The chemical problem at this site on the RNase III inhibitor from Clostridia is a mixed surface. A binder has to pair with the exposed backbone of a strand, cover the greasy side chains beside it and accommodate charged neighbours on the nearby helices.

Target sequence: MYLMIQVAQKDITKMNYIDAIVVAANKNLQTGTGLYKNIHRCAGERLLKECCLLGGCKEGEAKITGGYNLPCRYIIHTVAPVWIDGNYGEKELLERCYINSLKLALKYDIHSIAFSAIPTGRSTYPPSIAAEIAIKTVMDFIYKYPEKIDLIEWAISGERICRAYRKALKNVNYLYDGYI

Starting design, a 72-residue minibinder: MIKLTEEHIKLMKEFAEKAKKFLKENGRDDYIVLFIKLVEDKDGKEFIVVAFVDPDDDDDDIEPILFIKPIN

Folding the sequences together gives this model.
Amino acid sequence: MYLMIQVAQKDITKMNYIDAIVVAANKNLQTGTGLYKNIHRCAGERLLKECCLLGGCKEGEAKITGGYNLPCRYIIHTVAPVWIDGNYGEKELLERCYINSLKLALKYDIHSIAFSAIPTGRSTYPPSIAAEIAIKTVMDFIYKYPEKIDLIEWAISGERICRAYRKALKNVNYLYDGYI
Amino acid sequence: MIKLTEEHIKLMKEFAEKAKKFLKENGRDDYIVLFIKLVEDKDGKEFIVVAFVDPDDDDDDIEPILFIKPIN
């Protein structure tokens, strides 16, 4: 059993080989700005109707909806923490975004997942820290739940953020206490 | 500190071959190994990580594909 991980600079809304996409949402799950606005636009009005029934989403939480007019089966919506200085639980909250999104993937029998930038490129959350948390949390998750998820991809449109994820993957051993 | 054993080396080689086979079957037969590593956290959780790259990637634009296997 194994997990395949990759990062690519691409448009997450066009990935037709992925069961679920995970996107940074606002707390109201409304159209908003940036990628999330585009997700709602591409998925169509039925997504907004479903989101209205969910009653919002807190920082660190994740909610699942259908993919509607997107090629994926599901959209997982998660709300990333606001970065202050790293001493206000921002790392733990981001870990929770990943854990809760991946638990939804297990619940819905999802084996291939793509993440957008979480938090988004407009956030002040340091991209290198976010990328390291993402990878470490995913690896810890598959240790606990082996043979459940086959593919995780970060689909990131912005070059600066994408480079942070590439670097974290290339240097994965530095996230660990020992390596050979 | 990781104690590298003959069993670790066997598993690392077997996993790398399996990952390379998967890439070949999915149209990425030109990818080459960037590294094969054994990593361990403070709680003793161990993973084998095999990374592949497209040999045509620029050094600044390397997009590695990682295959990760928990082993204990």

At the start, the binder's third strand pairs with target Leu3 and Ile5, while its first strand runs along the target's C-terminal tail. All structures and effects here are computed predictions, and none has been confirmed by experiment. Every change is in the binder, and each candidate is built on and compared with the running best, initially the starting design.

## Candidate 1: Leu34Asp/Pro64Val

Q: Binder Leu34 grazes target Lys170, and Pro64, in the third strand, brushes a patch including target Arg166, Leu169 and Lys170. What do aspartate and valine do here?

A: Predicted binding is essentially unchanged, so neither is kept. Asp34 forms a salt bridge with target Lys170, and Val64 packs against Leu169 and Lys170. Binder Phe35 and Glu63 lose packing, which may offset these gains.

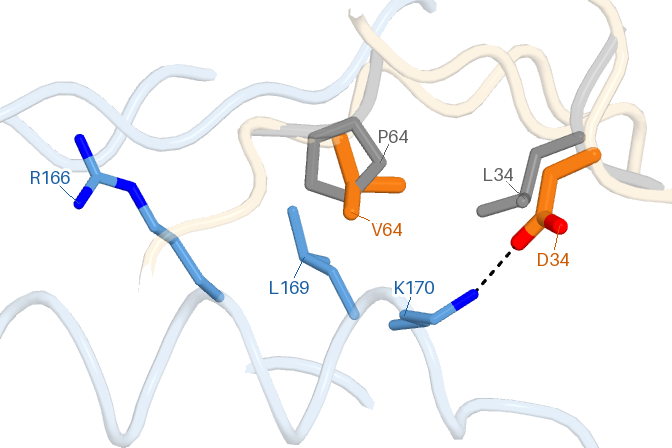
Leu34Asp/Pro64Val near target Arg166, Leu169 and Lys170, with old side chains gray, new ones orange and target residues blue. The close-ups each come from a single predicted structure, whose polar contacts are dashed; the text counts only contacts that most of the models share.

## Candidate 2: Pro64Val

Q: What if only Pro64, with its loose hold on that patch, becomes valine?

A: This is predicted to strengthen binding, and it becomes the running best. Val64 again packs against target Leu169 and Lys170, and binder Lys37 gains hydrogen bonds to the target backbone. Valine suits a strand and probably fits against the leucine and the lysine's hydrocarbon stem. By comparison, Leu34Asp seems to cancel the benefit despite its salt bridge.

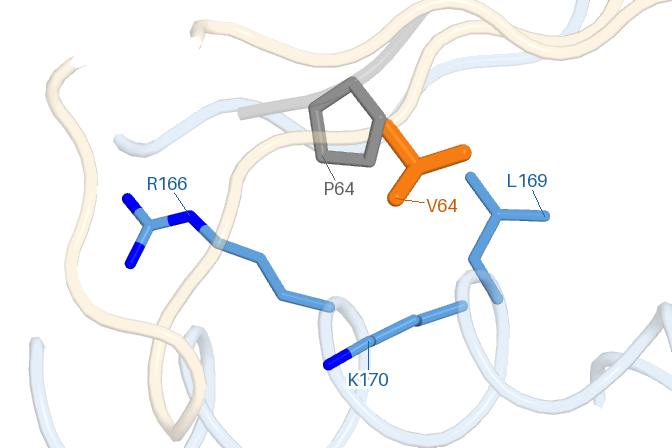
Pro64Val beside target Arg166, Leu169 and Lys170.

## Candidate 3: Lys69Trp

Q: Binder Lys69, in the third strand, lies against target Tyr2. How does tryptophan fare there?

A: It is predicted to weaken binding. Trp69 still touches Tyr2, but binder Phe15 loses that partner and binder Ile2 leaves the target's tail. The bulky ring may crowd an already occupied spot.

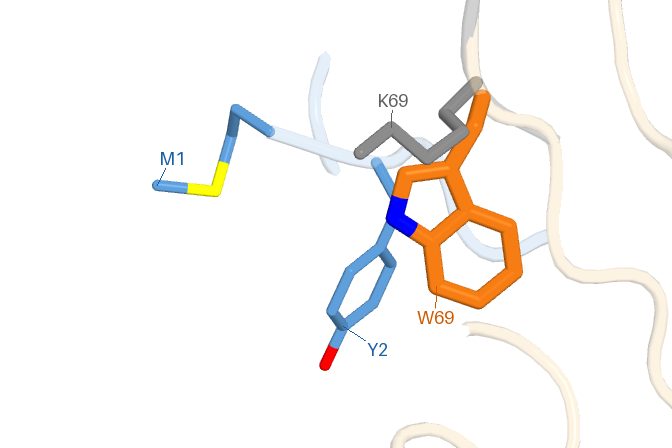
Lys69Trp beside target Met1 and Tyr2.

## Candidate 4: Lys45Phe

Q: Binder Lys45, in the second strand, only skims target Pro146. What happens with phenylalanine?

A: Weaker binding is predicted. Phe45 finds no lasting partner, and binder Ile2 again leaves the tail. The ring probably sits exposed, where lysine is better suited to water.

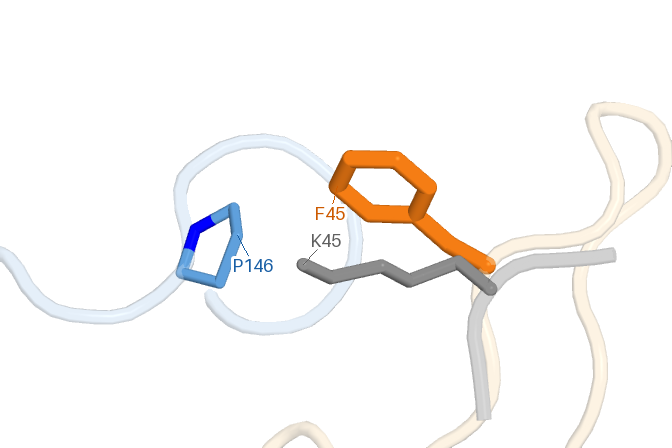
Lys45Phe near target Pro146.

## Candidate 5: Phe47Tyr/Leu66Ile

Q: Binder Phe47, in the second strand, rests on target Tyr143, Pro146 and Ile180. Leu66 pairs with the backbone of target Ile5 and packs among Ile5, Met139, Leu169 and Val172. What follows from a hydroxyl on one and shifted branching in the other?

A: The pair is predicted to weaken binding greatly. Tyr47 hydrogen-bonds to the backbone of target Tyr143 but loses Ile180. Ile66 keeps the strand pairing, yet packs only on Leu169. Either loss could be responsible.

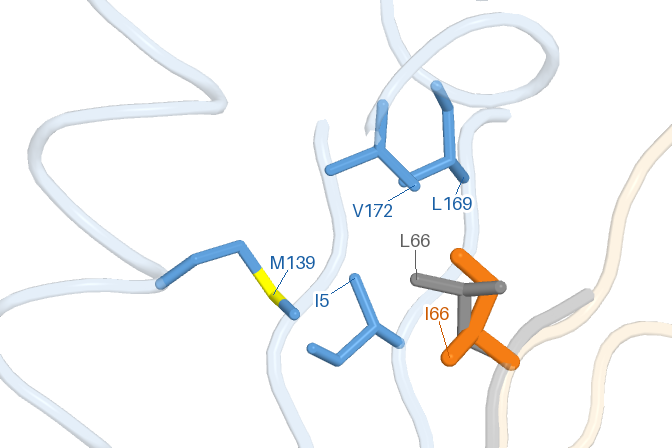
Leu66Ile among target Ile5, Met139, Leu169 and Val172.

## Candidate 6: Phe47Tyr

Q: What does tyrosine do by itself in place of Phe47, the ring against target Tyr143, Pro146 and Ile180?

A: Again, predicted binding weakens sharply. Tyr47 makes the same hydrogen bond but gives up Pro146 and Ile180, and binder Val39 and Glu40 lose contacts with the tail. Accommodating the hydroxyl seems to disturb the packing. This change suffices for a large loss, leaving the cost of Leu66Ile unknown.

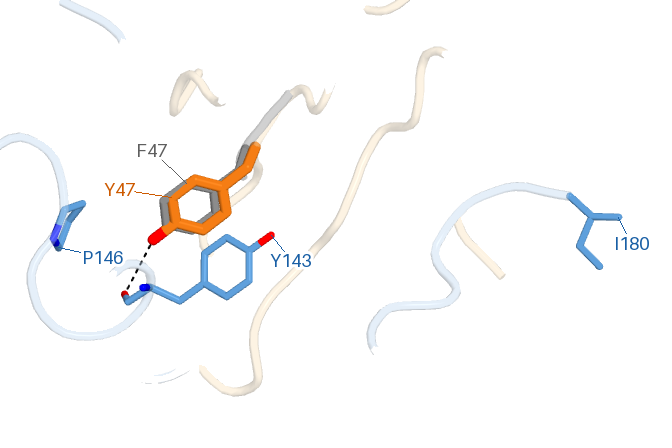
Phe47Tyr beside target Tyr143, Pro146 and Ile180.

## Candidate 7: Phe22Tyr/Leu66Phe

Q: Phe22, in the binder's helix, touches target Met4, and Leu66 sits in the hydrophobic pocket beside target Ile5. What comes of enlarging both?

A: Together they are predicted to weaken binding by a wide margin. Tyr22 stays on Met4, while Phe66 keeps its backbone pairing but stops packing on target Ile5 and Met139. The flat ring may fit poorly, though this candidate cannot separate the changes.

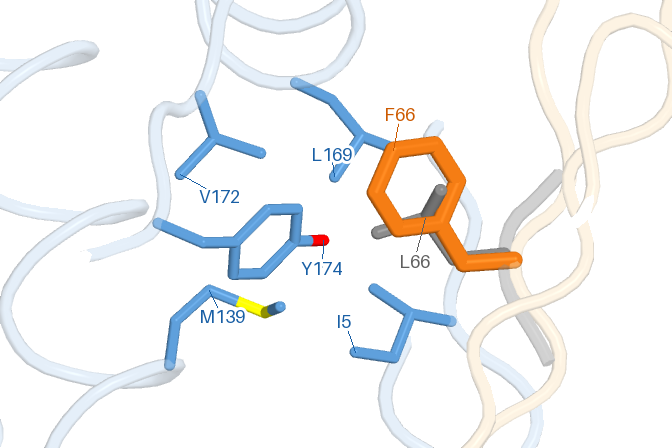
Leu66Phe among target Ile5, Met139, Leu169, Val172 and Tyr174.

## Candidate 8: Val64Thr

Q: Binder Val64 packs against target Leu169 and Lys170. How does the similarly shaped threonine compare?

A: The swap is predicted to weaken binding. Thr64 makes only glancing contact with either residue. Trading a methyl for a hydroxyl probably removes the nonpolar surface that makes valine useful here.

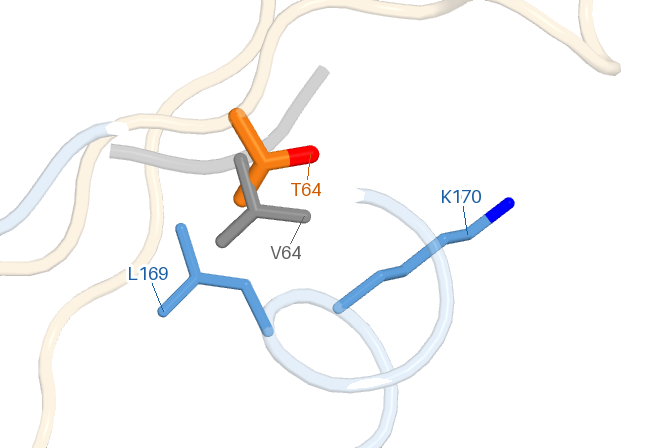
Val64Thr beside target Leu169 and Lys170.

## Candidate 9: Asp41Ser/Val49Ile

Q: Binder Asp41, in the first strand, touches target Ile180, and Val49, in the second, grazes target Tyr143. What do serine and isoleucine bring?

A: Predicted binding holds about level, and the running best stays. Ser41 loses Ile180 and skims Tyr143, while Ile49 only brushes Met139 and Tyr143. Binder Ile68 gains packing as contacts with the tail fall away, so the effects may balance.

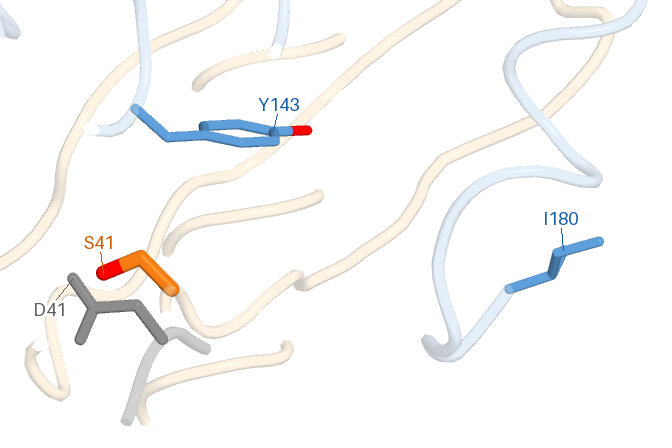
Asp41Ser near target Tyr143 and Ile180.

## Candidate 10: Leu66Phe

Q: Binder Leu66 contacts target Ile5, Met139, Leu169 and Val172. What does phenylalanine do with Phe22 left alone?

A: The prediction is weaker binding. Phe66 reaches Met139 this time but again fails to pack on Ile5, suggesting that leucine's shape fits better. The loss is smaller than in candidate 7, so Phe22Tyr probably adds a cost there.

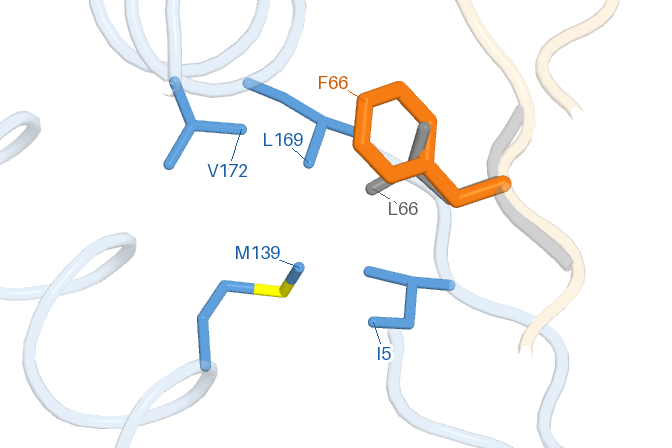
Leu66Phe among target Ile5, Met139, Leu169 and Val172.

## Candidate 11: Glu6Asp/Lys13Asp

Q: Glu6 and Lys13, in the binder's helix, have no steady contact with the target. What if both become aspartate?

A: The pair is predicted to strengthen binding and joins Val64 in the running best. Neither aspartate settles against the target, so the contacts do not explain the gain. Overall charge or the helix's behaviour might contribute, and neither change can be credited alone.

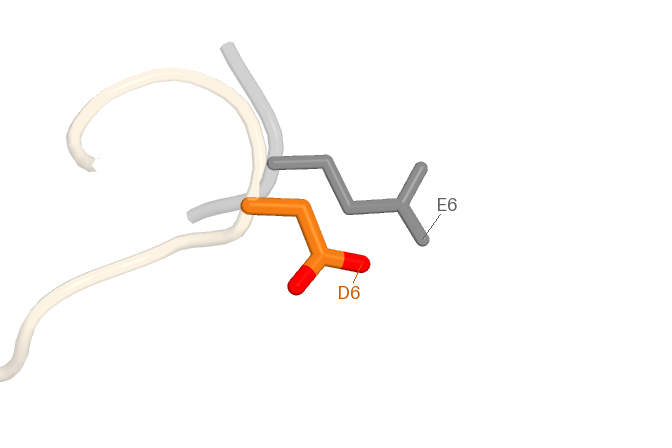
Glu6Asp, with no target residue close enough to draw.

## Candidate 12: Lys37Met/Ile62Pro

Q: Binder Lys37, in the first strand, hydrogen-bonds to the side chain and backbone of target Asn173. Ile62, in a loop, leans on target Lys170. How do methionine and proline fare?

A: They are predicted to weaken binding. Met37 packs on Asn173, but its side chain cannot donate hydrogen bonds. Pro62 still touches Lys170, while binder Asp61 loses its salt bridge with target Arg166. Either polar loss could matter.

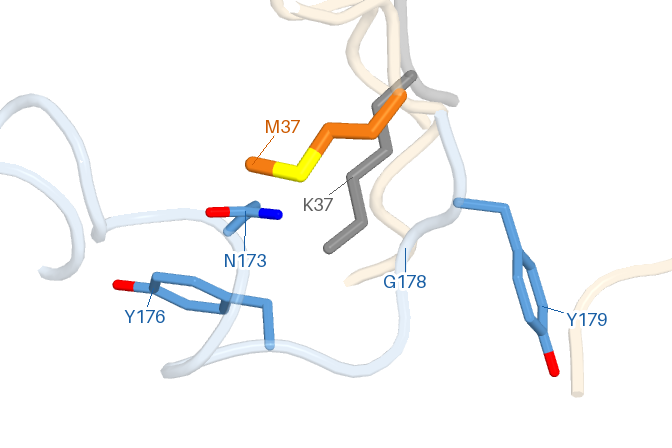
Lys37Met near target Asn173, Tyr176, Gly178 and Tyr179.

## Candidate 13: Lys45Phe

Q: In the current running best, binder Lys45 packs on target Pro146. What does phenylalanine do in this setting?

A: Once more, it is predicted to weaken binding. Phe45 holds no steady contact, and binder Lys37 loses its hydrogen bonds to target Asn173. The flexible lysine apparently suits this edge better than a rigid ring.

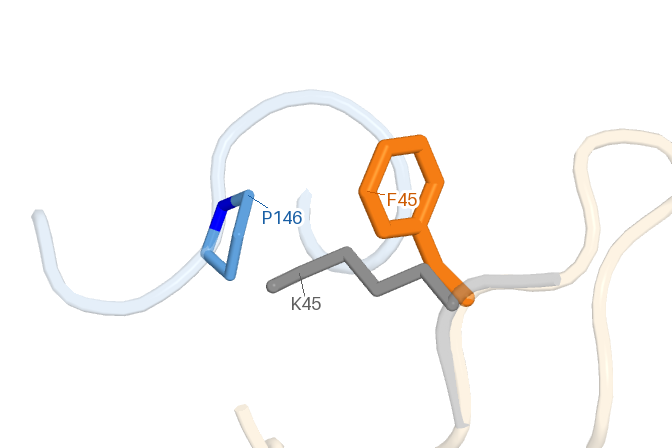
Lys45Phe near target Pro146.

## Candidate 14: Ala19Met/Ile62Pro

Q: Ala19, in the binder's helix, has no steady target partner, and Ile62 touches target Lys170. What results from methionine and proline at these positions?

A: There is no appreciable change in predicted binding, and neither is adopted. Met19 reaches target Tyr2 as binder Lys18 loses it. Pro62 keeps Lys170, and the salt bridge from binder Asp61 to target Arg166 disappears again. This points to Lys37Met as the likelier cost in candidate 12, although Met19 could be compensating here.

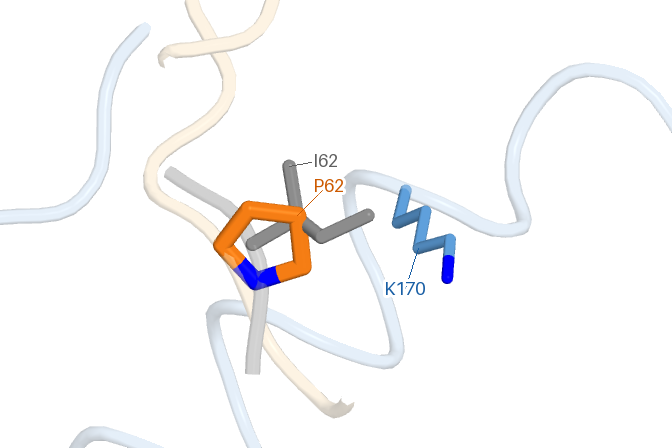
Ile62Pro beside target Lys170.

## Candidate 15: Glu40Lys/Asp60Asn

Q: Binder Glu40 pairs through its backbone with target Gly178 and Ile180, while Asp60, in a loop, has no steady partner. What happens when both acids are replaced?

A: Binding is predicted to weaken. Lys40 pairs with target Asp177 and Gly178 instead, and Asn60 remains free. Binder Phe35 and Lys37 lose contacts with target Asn173. The shifted tail pairing may be responsible, but neither change is tested alone.

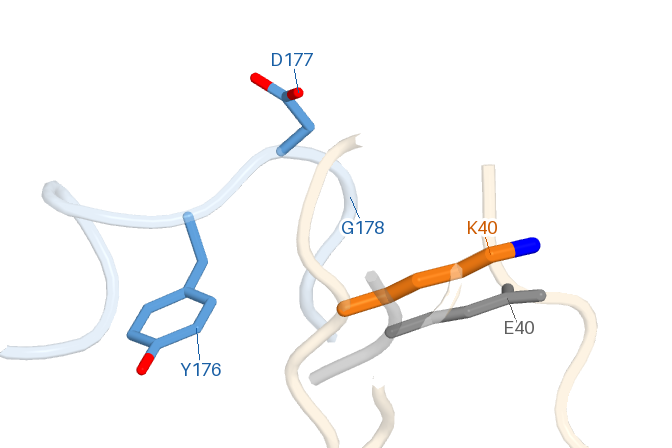
Glu40Lys near target Tyr176, Asp177 and Gly178, with the old binder laid onto the new pose.

## Candidate 16: Phe47Tyr

Q: Binder Phe47 still rests on target Tyr143, Pro146 and Ile180. How does tyrosine fare now that Asp6 and Asp13 are present?

A: It is predicted to weaken binding, though less severely than before. Tyr47 hydrogen-bonds to the backbone of target Met139 and packs on Met139 and Tyr143, leaving Pro146 and Ile180. Every Tyr47 variant loses Ile180, suggesting that the new hydrogen bond does not repay the disturbed packing.

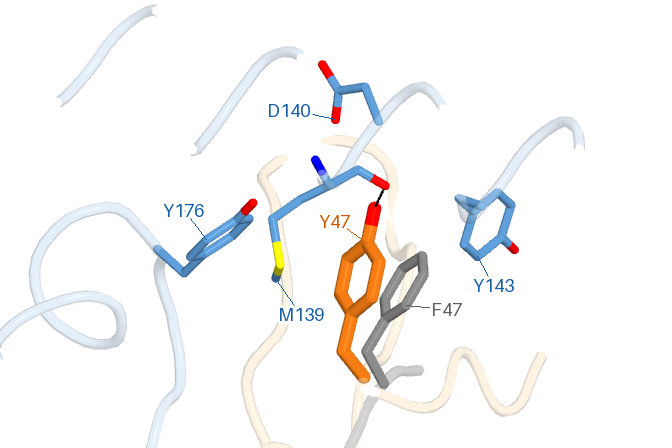
Phe47Tyr near target Met139, Asp140, Tyr143 and Tyr176, with the old binder laid onto the new pose.

## What the target wants

The overall best is candidate 11, carrying Glu6Asp/Lys13Asp/Pro64Val. It is predicted to bind far more strongly than the starting design, and its interface is modelled with confidence.

Final sequence: MIKLTDEHIKLMDEFAEKAKKFLKENGRDDYIVLFIKLVEDKDGKEFIVVAFVDPDDDDDDIEVILFIKPIN

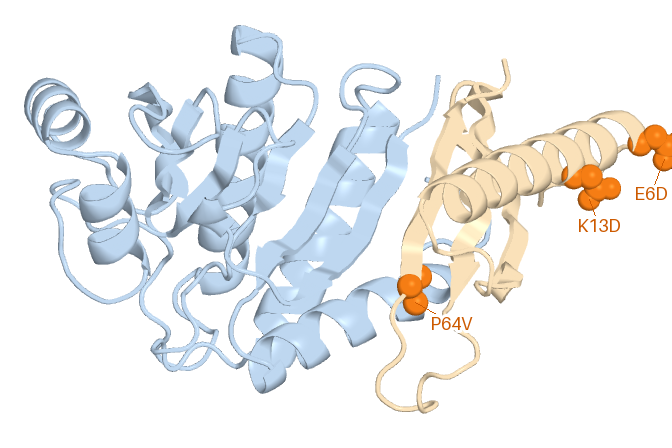
The final complex, with the target pale blue, the binder pale orange and side chains that differ from the start as orange spheres.

The predictions favor a binder whose third strand pairs with target Leu3 and Ile5 and presents well-fitted nonpolar side chains. Valine at binder position 64 covers target Leu169 and Lys170, and leucine at 66 fills the pocket of Ile5, Met139, Leu169 and Val172. Phenylalanine at 47 bridges target Tyr143, Pro146 and Ile180. Binder Phe15, Phe22 and Phe67 cover the target's Tyr2 and Met4.

Around this core, the predictions favor keeping lysine at binder positions 45 and 69. With less certainty, they favor a hydrogen-bond donor at 37 for target Asn173 and the pairing of binder Glu40 with the tail. The aspartates at 6 and 13 are favored as a pair, for reasons that remain unclear.

The changes to avoid are hydroxyls at 47 and 64 and aromatic rings at 45, 66 and 69. A new salt bridge or hydrogen bond does not by itself improve predicted binding here, so each should be weighed against the packing it displaces.